# Designing a minibinder for a Devosia peptidase C39 domain

The target is a peptidase C39 domain-containing protein from an unclassified Devosia. Its binding site is made of loops, which an 89-residue minibinder meets mainly with helices 3 and 4.

Target sequence: MRLPFITQRPSDGGCGLYVLQMLTGKPFEDLAAMVDWRDKGSLHMAWAEMTKVLADLGLPHDGPHAVNTWDDVEGLGIVHVADDHFMLYDAANQVFYDPWEWTGPSTQSTRLPFSYVQVVPPNS

Starting binder: SEFLEEADKFLEEIKKDPEKFFDENLDEAFEFLEALVNSDEVPSPEDYSSYDIFFHYMFFYLHDNGLEDEFAELAALKEELVAKYLANR

Backbone model:
């Protein structure tokens, strides 16, 4: 499995939206329109907003599940990591999809995982 | 560290106008990152965060300007820094 890789622009705070874009192939603006931004000061999303978008799109998901290491992640995960960042990890193939990274998917990550939601890989 | 102080000075200017900074200072930016990566320094997590931000803006510039060879060179430098960081974490 290989996801289309998308890199976030500097300083926009929208890592959750880019993760959803990589997973779904939908335009950034269409995904952003699904979120209630009232009383929010940035494009930051929490698990509540992330899982609501998944549910509204009809995308099967399970979690969030607390983790201590990357080895705790099963299947394809949306992963919340330290410094309040979201990325994807394909545990079956051991490939990291971090929207911060311009070089594309990687076999290594410098991130510290806190929790994940397991999702179903999209059709290629 | 000396590299951190220099990276933070660069980042101040980069954040104001990244296109202008790299248009004028691309060779200097590469020289700085090469010196950092080839040094004996293993960055702390805080120092790595600053260097990671520097790389991120520089990748964005190179990508937006279609500088594919320079992008590949920067990617190799980043890979070396990440490997050094993870090996000593």
């Amino acid at each position: 499995m290989r996801l289309p890789f998308i890199t976030q622009r500097p300083s926009d705070g929208g890592c959750g939206l880019y993760v959803l874009q990589m997973l779904t192939g939908k335009p950034f603006e269409d995904l952003a329109a699904m979120v209630d931004w009232r009383d929010k000061g940035s494009l930051h999303m929490a698990w509540a907003e992330m899982t609501k978008v998944l549910a509204d799109l009809g995308l099967p998901h399970d979690g969030p599940h607390a983790v201590n290491t990357w080895d705790d992640v099963e299947g394809l995960g949306i992963v919340h990591v330290a410094d309040d960042h979201f990325m994807l990890y394909d545990a079956a193939n051991q490939v990291f999809y971090d929207p911060w990274e311009w070089t594309g998917p990687s076999t290594q990550s410098t991130r510290l995982p806190f929790s994940y939601v397991q999702v179903v890989p999209p059709n290629s | 560290s000396e590299f951190l102080e220099e990276a933070d000075k660069f980042l101040e200017e980069i954040k104001k106008d990244p296109e202008k900074f790299f248009d004028e200072n691309l060779d200097e930016a590469f020289e700085f990152l090469e010196a950092l990566v080839n040094s004996d320094e293993v960055p702390s997590p805080e120092d790595y965060s600053s260097y990671d931000i520097f790389f991120h803006y520089m990748f964005f510039y190179l990508h937006d300007n279609g500088l594919e060879d320079e992008f590949a060179e920067l990617a190799a430098l980043k890979e070396e820094l990440v490997a050094k960081y993870l090996a000593n974490r």

All structures and binding effects here are model predictions, so experiments might show otherwise. Each round makes substitutions in the binder and is judged against the parent sequence, the best design so far.

## Round 1: A35->S/D52->Q/H56->R/K78->Y

Q: Binder D52 and H56 hydrogen-bond to target W100, H56 also engages P10 and W102, and K78 pairs with target E101. A35 has no steady contact. Would you expect these substitutions to destabilise the complex?

A: Yes, the complex is likely much destabilised. No reliable pose emerges, perhaps because several polar contacts are disturbed together.

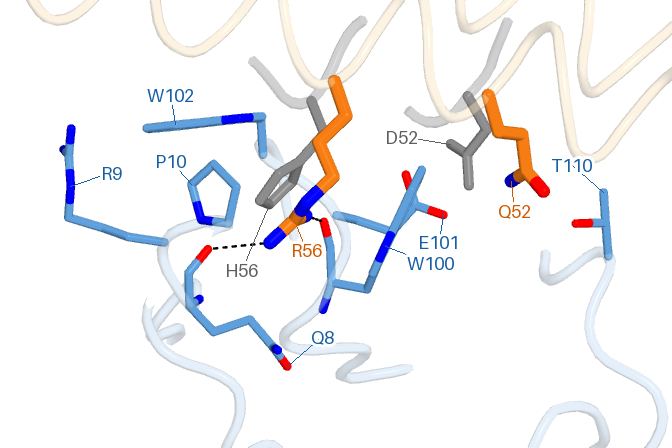
H56->R and D52->Q near target P10, W100 and W102, with old side chains gray, new ones orange and target residues blue. The close-ups each come from a single predicted structure, whose polar contacts are dashed; the text goes by what most predictions agree on, which may be fewer bonds.

## Round 2: I53->Y/F59->M/F60->Y/R89->Q

Q: I53 rests on target W100, F59 on W102 and T103, and F60 on R9, P10 and W102. R89 hydrogen-bonds to the target T110 backbone. What is your verdict: tighter, looser or the same binding?

A: Looser, by prediction. The binder's placement is uncertain, so contacts cannot explain the loss.

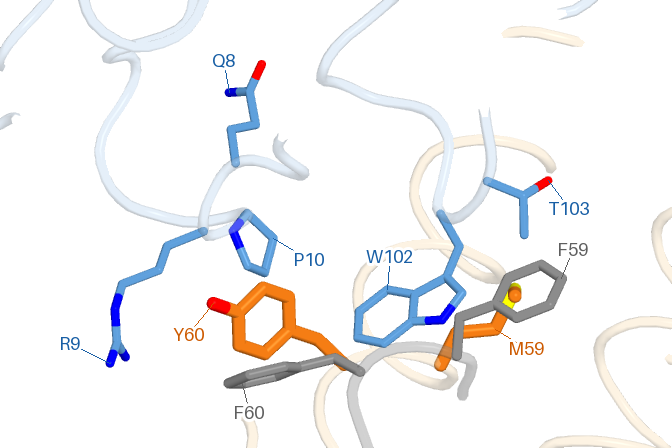
F60->Y and F59->M near target R9, P10 and W102.

## Round 3: D52->R/H56->R/F60->Q/A83->S

Q: D52, H56 and F60 line helix 3, together covering target R9, P10, W100 and W102. Binder A83 has no steady contact. Briefly, how do these substitutions change binding?

A: They severely erode predicted binding, leaving no dependable pose. Reversing the charge at 52 may be unfavorable near target R111.

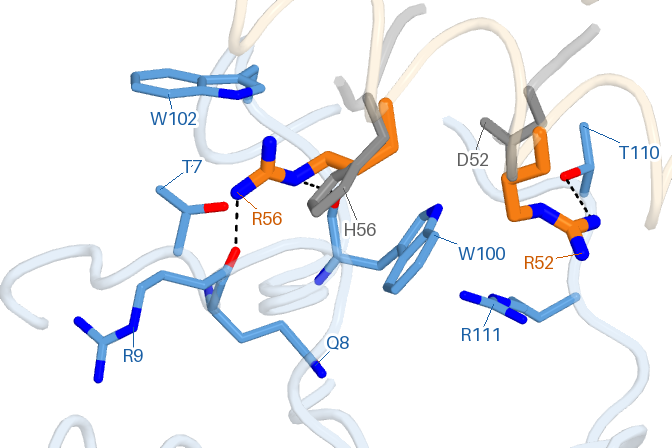
H56->R and D52->R near target W100, W102 and R111.

## Round 4: F60->R/Y85->N

Q: F60 lies against target R9, P10 and W102, and Y85 in helix 4 against target T110. Would you expect this pair to destabilise the complex?

A: Yes, likely by a wide margin, and no pose is trustworthy. Two packing rings disappear, and the new arginine might repel target R9.

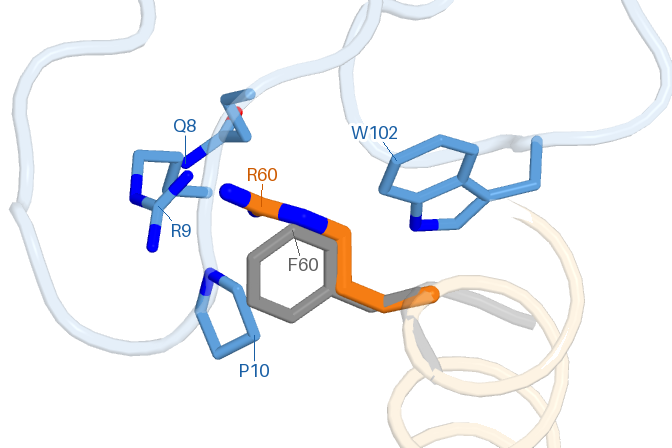
F60->R laid onto the parent's pose, near target R9, P10 and W102.

## Round 5: Y57->F/F59->I/F60->V/A75->L

Q: Y57, F59 and F60 span target R9, P10, W102 and T103, while A75 only grazes T103. Is binding tighter, looser or the same?

A: Much looser in the model, with no settled pose. Isoleucine and valine branch near the backbone, and may suit the helix and cover W102 less well than rings do.

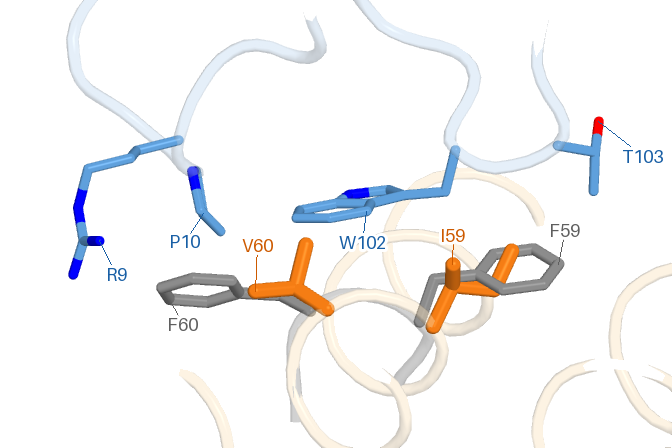
F60->V and F59->I laid onto the parent's pose, near target P10, W102 and T103.

## Round 6: S49->K/E79->Q

Q: Neither S49 in helix 3 nor E79 in helix 4 touches the target steadily. What does this pair do to binding?

A: It boosts predicted binding. K49 forms a salt bridge with target D83, plausibly adding an anchor, while Q79 has no steady partner. Both enter the parent sequence.

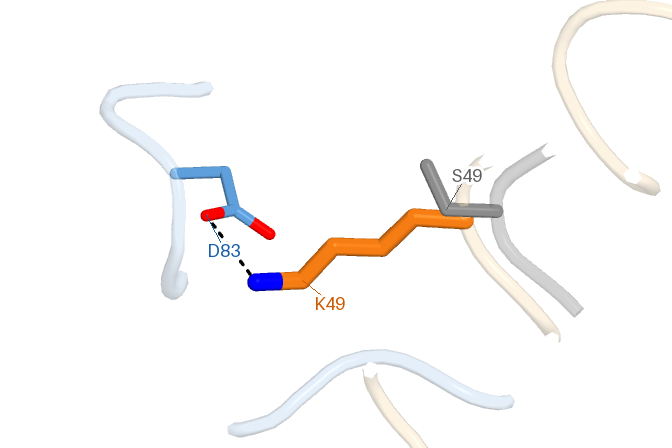
S49->K beside target D83.

## Round 7: S44->D/F60->H/K78->Y/V82->K

Q: F60 meets target R9, P10 and W102, K78 pairs with target E101, and V82 touches target T110. Loop residue S44 has no steady contact. Would you expect these substitutions to destabilise the complex?

A: No, the complex is likely stabilised, and all four carry forward. H60 keeps the old ring's contacts, Y78 hydrogen-bonds to E101, and K82 to target S106 and the Q108 backbone. D44 remains unengaged. Elsewhere, binder D64 pairs with R9 and Q79 bonds to target T103. This wider polar network probably suits the exposed loops.

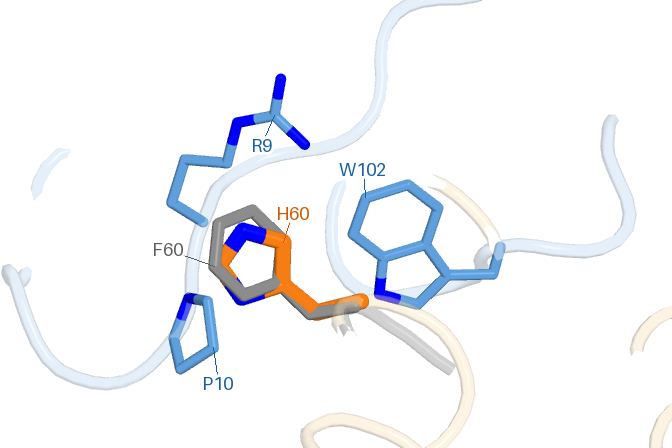
F60->H beside target R9, P10 and W102.

## Round 8: D47->E/H56->R

Q: H56 now hydrogen-bonds to target W102 and the Q8 and W100 backbones, and touches P10. D47 has no steady contact. Your verdict: tighter, looser or the same?

A: Tighter, as modelled, and both join the parent sequence. R56 keeps the Q8 bond and lies across P10, W100 and W102, while E47 stays unengaged. Binder D52 trades its W100 bond for a salt bridge with target R111, binder F55 reaches W102, and H60 bonds to the Q8 backbone. I53 loses W100 and F59 loses T103. Arginine 56 also appeared in rounds 1 and 3, both lacking D52, so its value may depend on its neighbors.

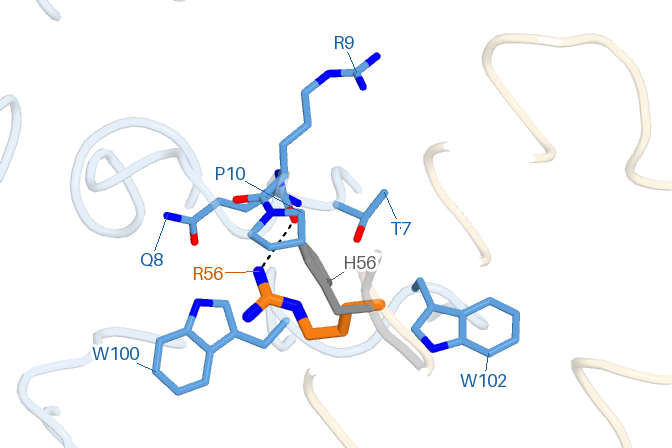
H56->R among target Q8, P10, W100 and W102.

## Round 9: F59->I/H60->R

Q: F59 rests on target W102, and H60 bonds to the target Q8 backbone beside R9 and P10. How does this pair change binding?

A: It sharply erodes predicted binding, with no credible pose. As in round 4, arginine may be unwelcome beside R9, though F59's ring is lost too.

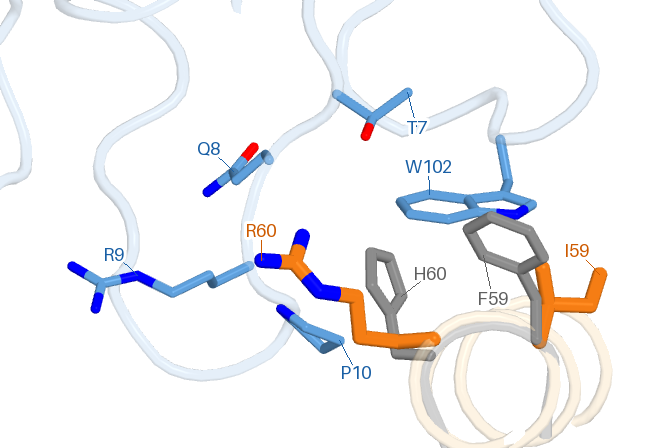
H60->R and F59->I near target Q8, R9 and W102.

## Round 10: D52->E/L74->I/A75->F/Y78->I

Q: D52 pairs with target R111. L74, A75 and Y78 surround target W102, with Y78 also bonding to E101. Would you expect these substitutions to destabilise the complex?

A: Yes, it is likely greatly destabilised. E52 keeps the salt bridge and F75 touches W102 and T103, but I74 and I78 lose contact, and Q79 loses its T103 bond. Helix 4's poorer fit is a plausible cause.

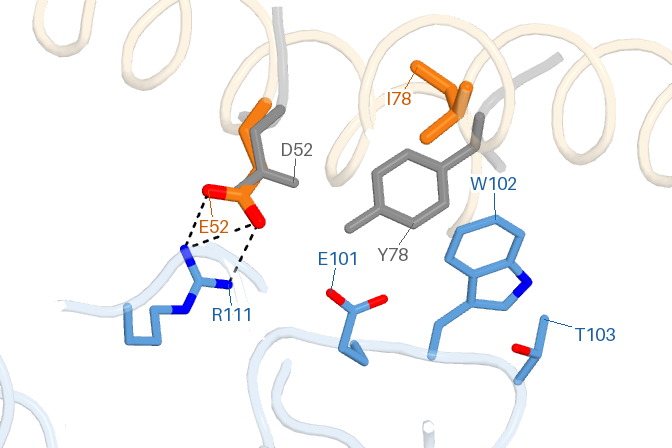
Y78->I and D52->E near target E101, W102 and R111.

## Round 11: R56->M/F59->W

Q: R56 bonds to the target Q8 backbone and, like F59, lies against target W102. Tighter, looser or the same?

A: Far looser by prediction, and the pose is unresolved. Methionine cannot replace arginine's hydrogen bond, and tryptophan may crowd W102.

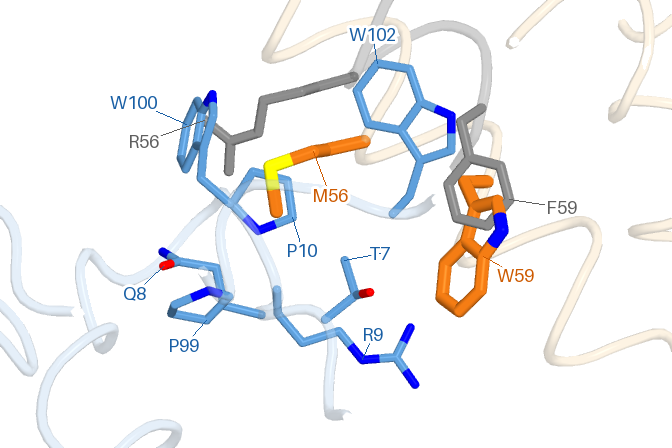
R56->M and F59->W near target Q8, P10 and W102.

## Round 12: F55->A/A75->L

Q: F55 and A75 touch target W102 from helices 3 and 4. Briefly, how does this pair affect binding?

A: It greatly erodes computed binding, and no convincing pose remains. Removing a ring and enlarging the alanine may misshape the pocket around W102.

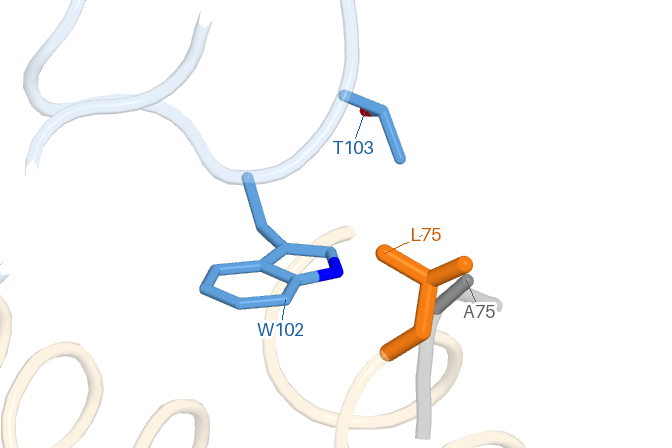
A75->L near target W102 and T103.

## Round 13: R56->M/K82->Y

Q: R56 bonds to the target Q8 backbone, while K82 pairs with target E101 and bonds to S106 and Q108. Would you expect this pair to destabilise the complex?

A: Yes, likely severely, with no reliable placement. Both helices lose a long, charged hydrogen-bond donor, which may be what grips the loops.

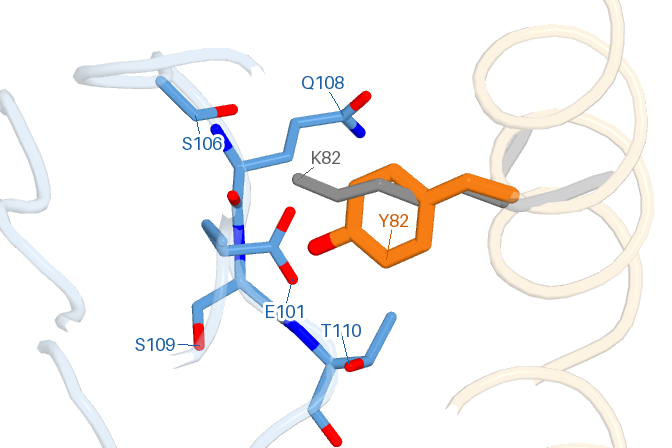
K82->Y laid onto the parent's pose, near target E101, S106 and Q108.

## Round 14: D52->F/Q79->F

Q: D52 pairs with target R111 but sits near the like-charged E101, and Q79 bonds to target T103. Tighter, looser or the same?

A: Much looser, the model predicts. F52 touches target W100, E101 and R111, and F79 touches T103, but packing apparently cannot replace the polar bonds. Binder F59 and H63 gain contacts, while F55 and L74 leave W102 and H60 loses its Q8 bond.

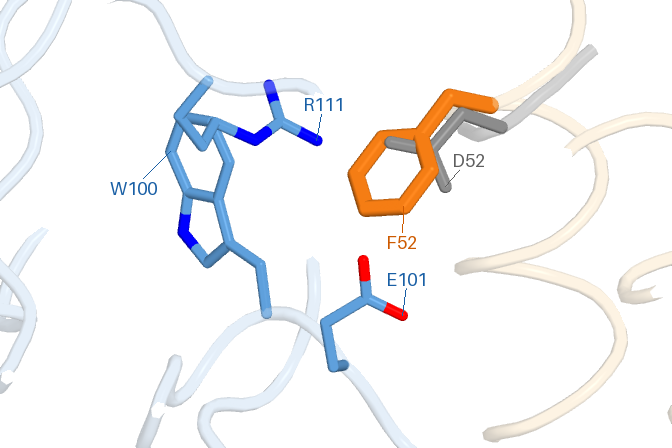
D52->F beside target W100, E101 and R111.

## Round 15: L74->M/A75->K

Q: L74 and A75 in helix 4 both sit against target W102. What does this pair do to binding?

A: It erodes predicted binding. M74 has no steady contact and K75 touches T103 instead, so reduced cover of W102 may be responsible.

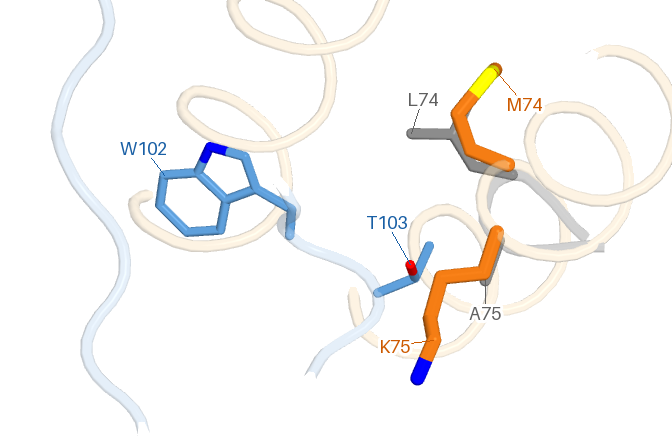
A75->K and L74->M near target W102 and T103.

## Round 16: F59->R/Y78->N

Q: F59 and Y78 flank target W102, and Y78 also engages E101 and T103. Would you expect this pair to destabilise the complex?

A: Yes, likely by a great deal. R59 bonds to target T7 and the W100 and E101 backbones, and R59, N78 and binder F71 touch W102. However, Y78's E101 bond is gone, as are Q79's bond to T103 and K82's to S106 and Q108. The new bonds seemingly cannot offset these losses and two missing rings.

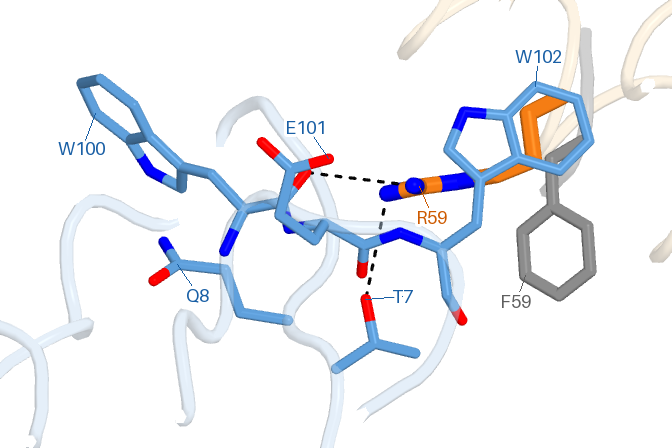
F59->R among target T7, W100, E101 and W102.

## What this target wants

The best design comes from round 8 and carries S44->D/D47->E/S49->K/H56->R/F60->H/K78->Y/E79->Q/V82->K. It is predicted to bind far better than the start, with a confidently modelled interface.

Final binder: SEFLEEADKFLEEIKKDPEKFFDENLDEAFEFLEALVNSDEVPDPEEYKSYDIFFRYMFHYLHDNGLEDEFAELAALYQELKAKYLANR

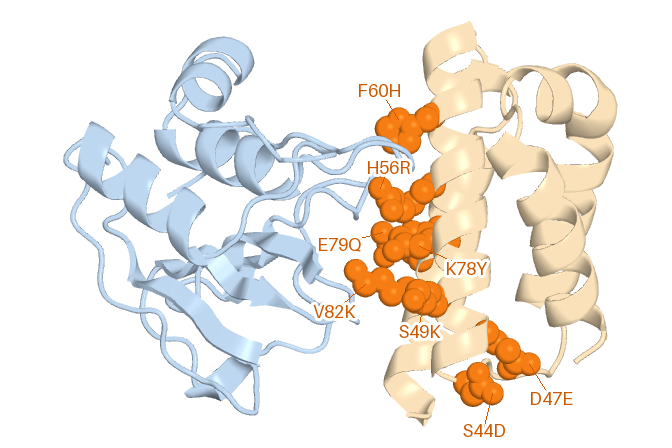
The final complex, with the target pale blue, the binder pale orange and side chains that differ from the start as orange spheres.

No substitution was tested alone, so these preferences are inferred. The predictions favor enclosing target W102 with binder rings at 55, 59 and 78, leucine at 74, a small alanine at 75 and the long R56. Binder Y57 covers target P10, while Y48, Y85 and L86 cover target T110.

Around this core they favor matched charges: binder K49 with target D83, D52 with R111, D64 with R9 and K82 with E101. They also favor hydrogen bonds from binder R56 and H60 to the target Q8 backbone, Y78 to E101, Q79 to T103 and K82 to S106 and Q108.

They disfavor replacing D52, F59 or L74, enlarging A75, putting arginine at 60, and trading the polar groups at 56, 78, 79 and 82 for hydrophobic bulk.